Ranking minibinder variants against a LysR family regulator

The target was a DNA-binding transcriptional regulator of the LysR family, from Eubacteriales.

Target sequence: MDIKTLKYFLQICKDGSFSKASKNLYISQQGLSKAIGNLEKELNVPLFNRNSSGNELTKYGQYLQNKAISIVYQFDILDKGIKSMINENKVHLKIGVSFGVLNALSLDIINEFKILYPDIVLNIKEYTDFKCEEAVLNNKVDLGFAISHFDESLFNSRFVKSENLYAIVNKNHHLCNLKEMKFEDLKDEKIIINSNKSKLRHNFLIKCLENKFDPNIYIESDEMILIHDLSKRDEGIGISIDFAHTPTCKIRYIPFKDSTFTWDINMITKKNKIIASNLQAFIDYILEKTKTI

Starting minibinder sequence: GPEGSRRIVREFVEALEKMYRYAYYGAELYGLTAEEGLRLAEEAVDKFERQVQDYIRDENPSDEERESALILAELLRKKFEKVKADVRAQ

A model of the two together, with the target as the first chain:
Amino acid sequence: MDIKTLKYFLQICKDGSFSKASKNLYISQQGLSKAIGNLEKELNVPLFNRNSSGNELTKYGQYLQNKAISIVYQFDILDKGIKSMINENKVHLKIGVSFGVLNALSLDIINEFKILYPDIVLNIKEYTDFKCEEAVLNNKVDLGFAISHFDESLFNSRFVKSENLYAIVNKNHHLCNLKEMKFEDLKDEKIIINSNKSKLRHNFLIKCLENKFDPNIYIESDEMILIHDLSKRDEGIGISIDFAHTPTCKIRYIPFKDSTFTWDINMITKKNKIIASNLQAFIDYILEKTKTI
Amino acid sequence: GPEGSRRIVREFVEALEKMYRYAYYGAELYGLTAEEGLRLAEEAVDKFERQVQDYIRDENPSDEERESALILAELLRKKFEKVKADVRAQ
């Protein structure tokens, strides 16, 4: 017994005949009669008296009519309610990104996703590194693009891309002509770097301490553009990523000899969070687009 | 040996990262008070110091390897004292 057959039964009750009901239902009278016959067989009772013109209910038919009206009504409310939700709402994905990540990944990747998945709205907000992690933990975003390393008891992570870190040196600085920077070369230098809100700062400090010195953090800024600008002014040596760098001529980006000094972008989600299908589609798309680089 | 020396460096990195995370981000990530964060940060430093002493006792490193491990423990402790002062000044 299904809702379609109950609707057929109620239409016959309303119209008073199989002929009228079949016309209003846009089906053959033979098909309607078969559906009702199958219902009667399933219930093991007759619903209509067969010796009338097909419109007289049995006591079983009267009971079914009284109960089916409410059942069909509630089903229609449910169906219309679900359809109204679908027509009114696109899926929204809230995405947090650590500063610098959009430059490293390119906005083209994001724009292509929007073309491929037009029913998904991406809401993207930038954060400092630890605020991105906080946003994931506090459900302010569904997923974060954040910088390694993570507390694995708090997050599931998926590696996306590794970027090199550079010493940014003014052309007039005495270290400008180095082909590679060693951490020991920075021992007596003024350093321009992100604040303690940045994993970049912590990773740099770890490398310096591993090499047995505490660096002179002379200026700190959470704005990577300012780090580059101060380096251009020879205020110190900047430590940062290369923003797919554009112009100018007053500075060199000197790579570190230690190739493990990198800036690693990951997608993070809350540990044990169930990943909805639309979020999984975004994750899979990003991994596919970045696996070659 | 070189395996023991590389492990000490990995343990140093782990301790330093835990120390920073607890001291500066204990509230945001773990719901800790500042003093609870500092306590856990110090426990990470204490653990590394014990790991260095165990390395020296159990693995008989060369004089150079021993001195390097002791320098890392000293640097970590000194860095924690600076971080503790910084957190308490806030």

All structures and outcomes were computed rather than measured, with each effect drawn from a comparison of predicted interfaces.

We began with D86H, in the binder's third helix, and this design ranked worse than the start. The swap replaced a negative carboxylate with a larger, mostly neutral ring. Neither version could be placed reliably on the target, so there were no contacts to explain the difference. The starting sequence remained our baseline, the best design so far.

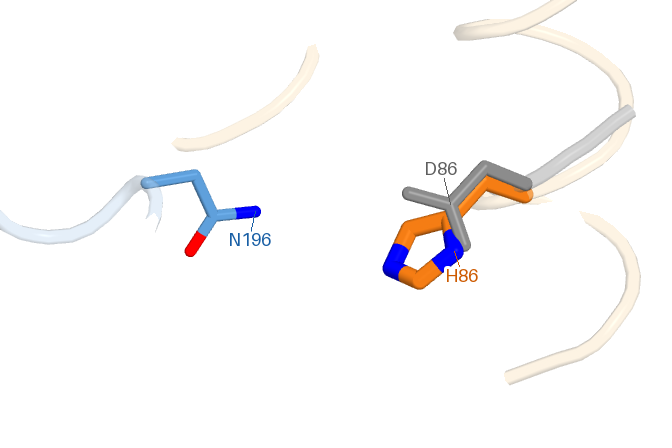
The D86H swap is shown with target Asn196, with the old side chain in gray, the new one in orange and the target in blue. The close-ups each come from a single predicted structure, whose polar contacts are dashed; a bond that most other predictions lack is treated as absent in the text.

The next design, V13I+E17S in the first helix, also ranked worse. It enlarged one hydrophobic side chain and traded a long acid for a short alcohol. Serine generally favors a helix less than glutamate does, which may have mattered, but the binder's placement was still uncertain and the swaps were not separated. Neither was kept.

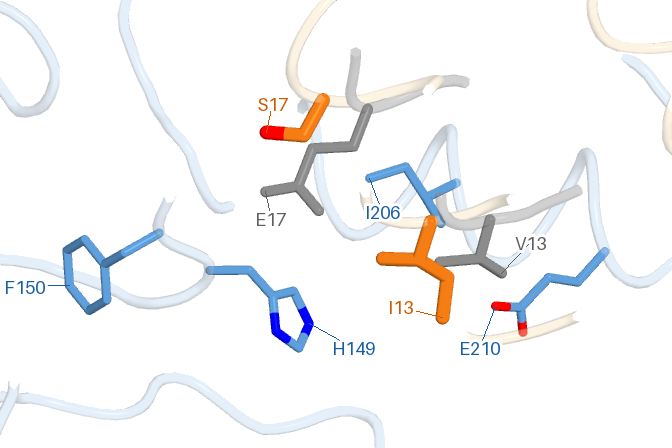
The V13I+E17S swaps are shown with target His149, Phe150, Ile206 and Glu210.

Back in the third helix, S68D+K79F was predicted to stabilize the complex. The binder now took up a well-defined position. Its Asp68 lay against target Lys212 and formed a salt bridge with it, while its Phe79 rested on target Leu205 and Leu209. Both made chemical sense: an acid faced a positive charge, and an aromatic ring suited a pair of leucines better than a charged lysine would. Either or both could have supplied the gain, and the pair went into the baseline.

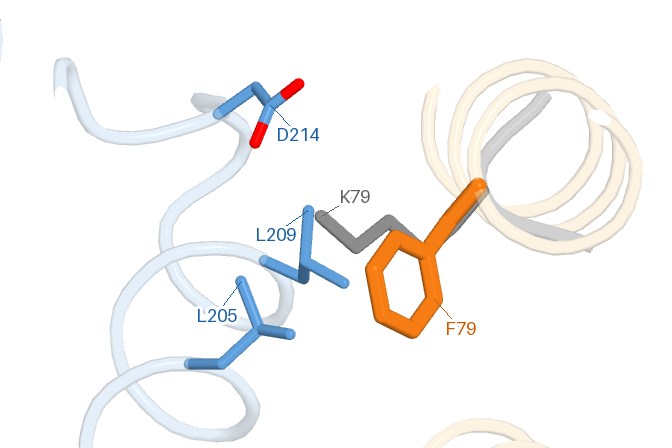
The K79F swap is shown with target Leu205, Leu209 and Asp214.

With D68V, at one of those same positions, predicted affinity decreased sharply. Binder Asp68 had paired with target Lys212, but valine has no charge to offer, and the variant could no longer be docked with confidence. This suggested that the salt bridge helped to locate the third helix, although valine's branched shape may also have fitted poorly. The baseline kept its aspartate.

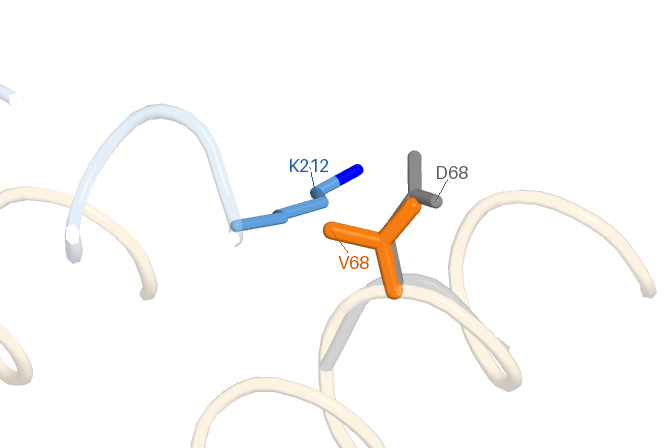
The D68V variant is laid onto the baseline's pose, with target Lys212 drawn.

Y24I, in the first helix, ranked far worse than the baseline. Binder Tyr24 had only grazed target Asn196, yet with isoleucine there the complex had no reliable arrangement. So light a contact did not explain so large a loss. Perhaps the tyrosine supported the binder's own structure or the side chains around it. It stayed in place.

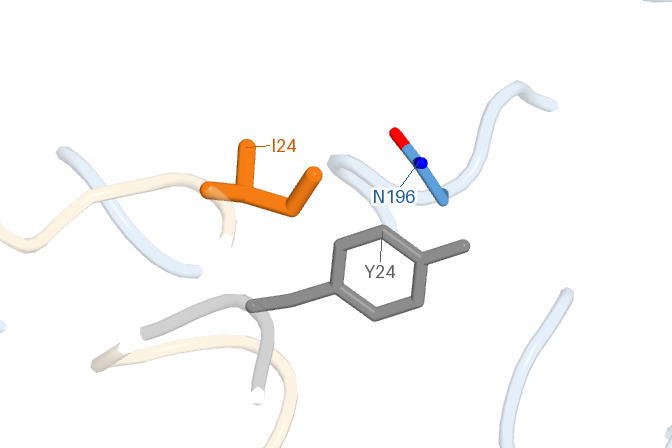
The Y24I swap is shown with target Asn196.

Two turns back along that helix, E17Y left predicted affinity essentially unchanged. Binder Glu17 had leaned on target Ile206. The tyrosine preserved that contact, packed against target His149, and made hydrogen bonds to both that histidine and target Asn203. Binder Arg21 also came to rest on target Asp151. However, binder Tyr20 lost its packing with target Phe130 and its hydrogen bond to the backbone of target Asn196. The gains and losses apparently cancelled, which showed why a swap has to be read together with its neighbors. It was not carried forward.

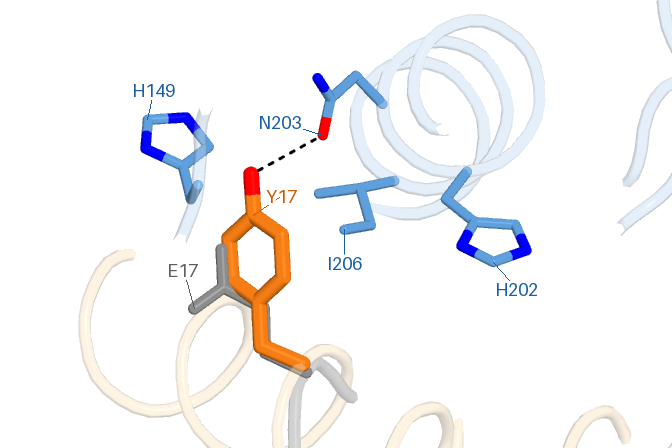
The E17Y swap is shown with target His149, His202, Asn203 and Ile206.

The first-helix pair Y24H+L29N was predicted to destabilize the complex severely. In the baseline, binder Tyr24 had brushed target Asn196, and binder Leu29 had sat just within reach of target Glu133, Leu137 and Leu154. The variant gave no trustworthy pose to compare. Both swaps made their sites more polar, so lost hydrophobic surface was a plausible cause, though neither could be blamed alone. Both were dropped.

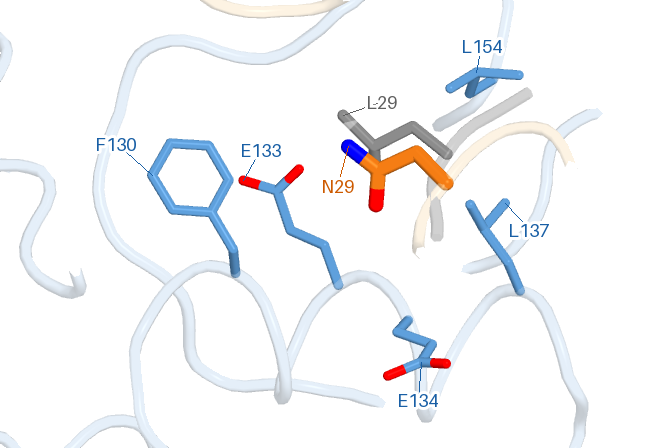
The L29N swap is shown on the baseline's pose, with target Phe130, Glu133, Glu134, Leu137 and Leu154.

Then came R21H, again in the first helix, and it ranked far worse. Binder Arg21 had made a hydrogen bond to the backbone of target His149, while sitting near the like charge of target Lys199. Histidine might have eased that repulsion, but the binder's position became uncertain. Arginine's long reach and hydrogen bond were probably worth more than the nearby charge cost, and the baseline retained it.

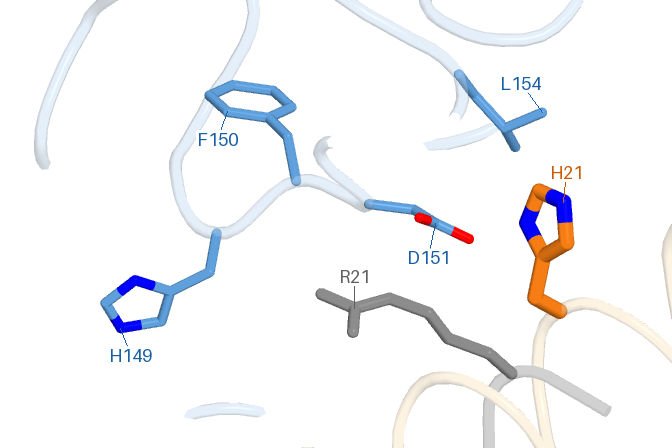
The R21H swap is shown with target His149, Phe150, Asp151 and Leu154.

One turn further on, Y25G brought a large increase in predicted affinity. Binder Tyr25 had packed against target Phe130 and hydrogen-bonded to the backbone of target Asn196, whereas glycine made only a glancing contact with the phenylalanine. The neighbors changed too. Binder Tyr20 left those same two target residues and settled on target Leu205 and Ile206, and binder Arg21 gained packing with target Asp151. A reasonable inference was that the bulky ring at position 25 had kept the helix from seating well, and that removing it outweighed glycine's usual cost to a helix. This design became the baseline.

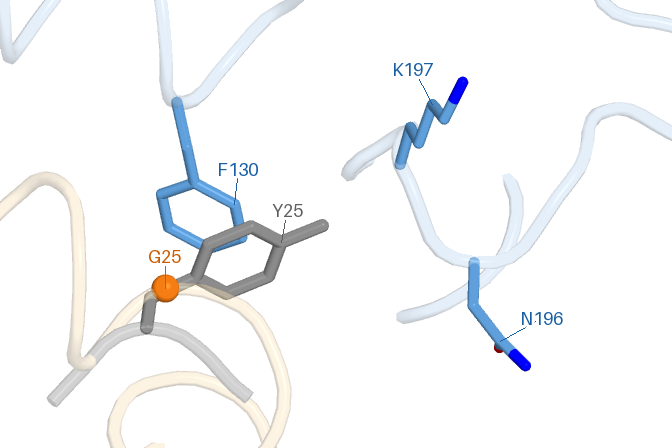
The Y25G swap is shown with target Phe130, Asn196 and Lys197.

In the third helix, D68S+L75N ranked worse. Binder Ser68 offered target Lys212 a hydrogen bond in place of the salt bridge, and binder Asn75 scarcely reached target Leu209 and Lys212, where the leucine had packed. Elsewhere, binder Glu17 gained a hydrogen bond to target His149, while binder Tyr20 lost its packing with target Ile206. The missing charge pair and the thinner hydrophobic contact could each have contributed. The baseline was unchanged.

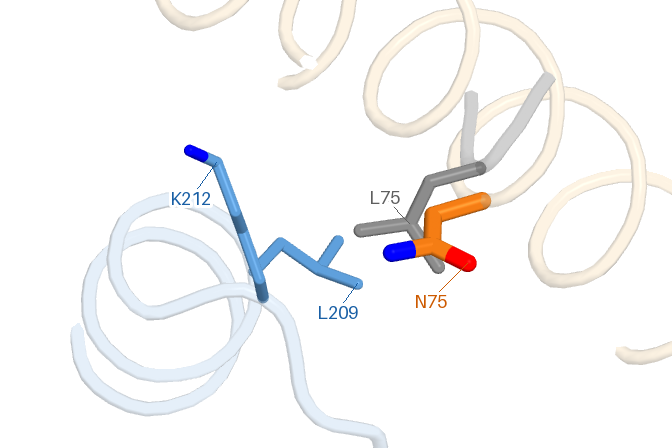
The L75N swap is shown with target Leu209 and Lys212.

L16A, in the first helix, was predicted to stabilize the complex. Binder Leu16 had lain against target Ile206 and Leu209, and alanine kept only the isoleucine contact. The contacts alone therefore did not account for the gain. Possibly leucine had crowded this spot, and a small side chain well suited to a helix fitted more comfortably. Ala16 joined the baseline.

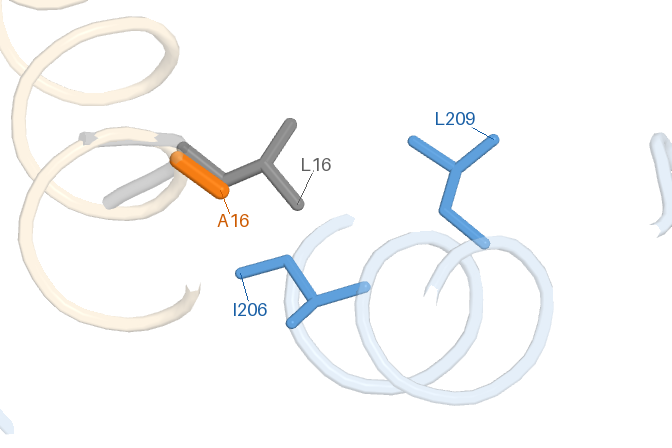
The L16A swap is shown with target Ile206 and Leu209.

For Y30R+L75Y, spanning the first and third helices, predicted affinity fell steeply. Binder Tyr30 had hydrogen-bonded to target Asp151 and packed against target Leu154. Arginine instead made a salt bridge with that aspartate and a hydrogen bond to target Ser153. Binder Tyr75 kept the leucine's contact with target Lys212, adding a hydrogen bond to its backbone and packing with target Leu209. Yet target Leu154 lost its packing with both position 30 and Leu29 of the binder. The new polar contacts may have been poor compensation for uncovering that leucine, though the larger ring at position 75 could also have been responsible. Neither swap was retained.

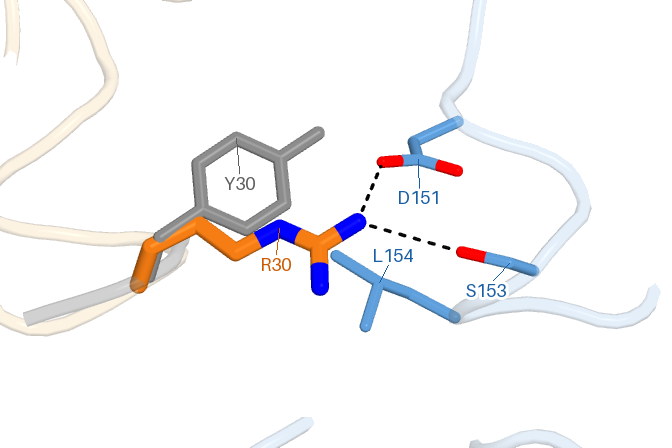
The Y30R swap is shown with target Asp151, Ser153 and Leu154.

The design carrying Y20Q+L29W, both in the first helix, ranked far worse. Binder Tyr20 had covered target His202, Leu205 and Ile206, and binder Leu29 had nestled among target Phe130, Glu133, Leu154 and Phe155. After the swaps, no dependable placement emerged. Glutamine may have offered too little nonpolar surface, tryptophan may have been too big for its site, or both. The baseline stood.

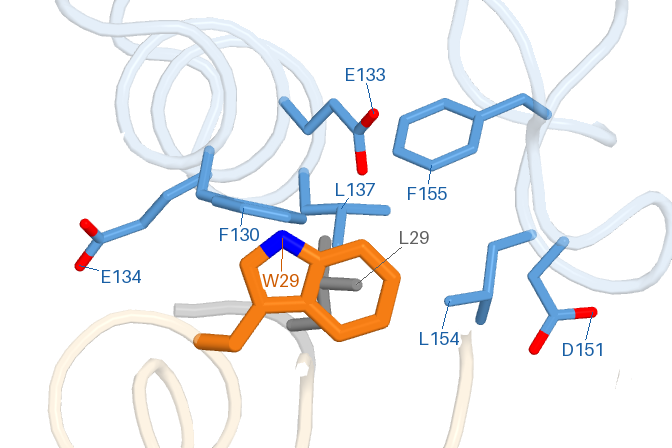
The L29W swap is shown with target Phe130, Glu133, Glu134, Leu137, Asp151, Leu154 and Phe155.

With F12L+E28Q, also in the first helix, predicted affinity increased. Binder Leu12 met target Leu209 and Glu210, just as the phenylalanine had. Binder Gln28 stayed against target Phe130, Lys131 and Glu134 but gave up the salt bridge to the lysine. New packing appeared between binder Val13 and target Glu210, and between binder Tyr24 and target Phe130. The smaller leucine may have let the helix settle closer, and the neutral amide may have avoided repulsion from target Glu134, but their shares could not be separated. Both swaps were kept.

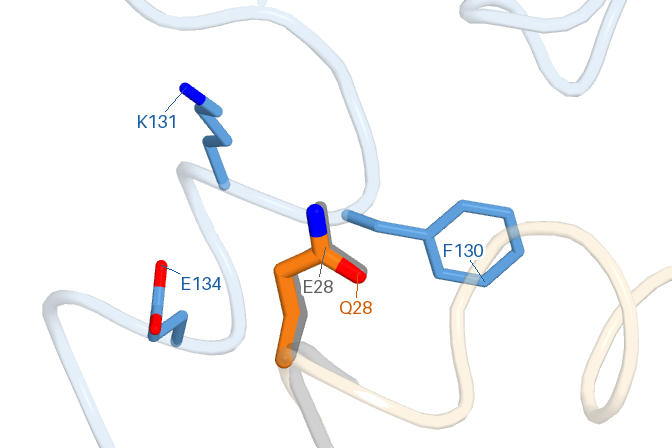
The E28Q swap is shown with target Phe130, Lys131 and Glu134.

That design was the best of the series. It carried F12L+L16A+Y25G+E28Q+S68D+K79F, ranked far better than the start, and had a confidently predicted interface.

Final sequence: GPEGSRRIVRELVEAAEKMYRYAYGGAQLYGLTAEEGLRLAEEAVDKFERQVQDYIRDENPSDEEREDALILAELLRKFFEKVKADVRAQ

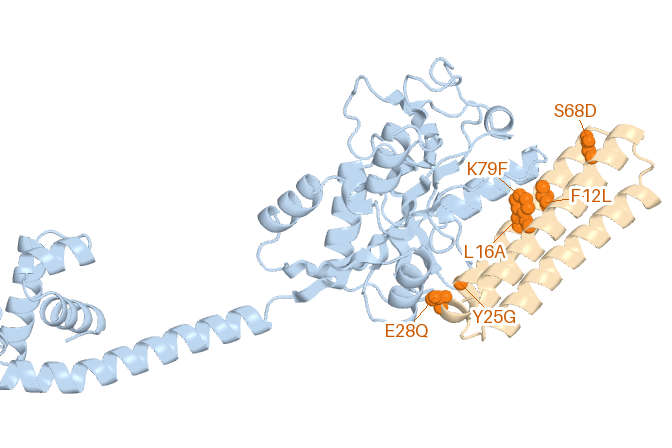
The whole final complex is shown with the target in pale blue, the binder in pale orange and the side chains that differ from the start as orange spheres.

So what did this target want from a binder? The predictions favored two helices sharing the hydrophobic patch formed by target Leu205, Ile206 and Leu209. The binder covered it with aromatic rings at Tyr20 and Phe79 and smaller nonpolar side chains at Leu12, Val13 and Ala16. Further along the first helix, the preferred design used Tyr24, a neutral Gln28, a medium-sized Leu29 and Tyr30 to cover the region around target Phe130 and Leu154, with the long binder Arg21 reaching target Asp151.

On the third helix, the predictions favored an acid at position 68 to pair with target Lys212, with binder Ile71, Leu72 and Leu75 lying along that lysine. Binder Lys78 and Lys82 formed salt bridges with target Asp214, though neither was varied, and binder Asp86 hydrogen-bonded to target Asn196.

The rankings argued against bulk at binder positions 16 and 25, against removing the charge at 68, and against the smaller replacements tried for Arg21 and Tyr24. Replacing binder Tyr20, Leu29, Tyr30 or Leu75 also looked unfavorable, though that evidence came only from paired swaps. Overall, the predictions favored nonpolar side chains sized to fit and a well-placed charge pair over simply adding hydrogen bonds.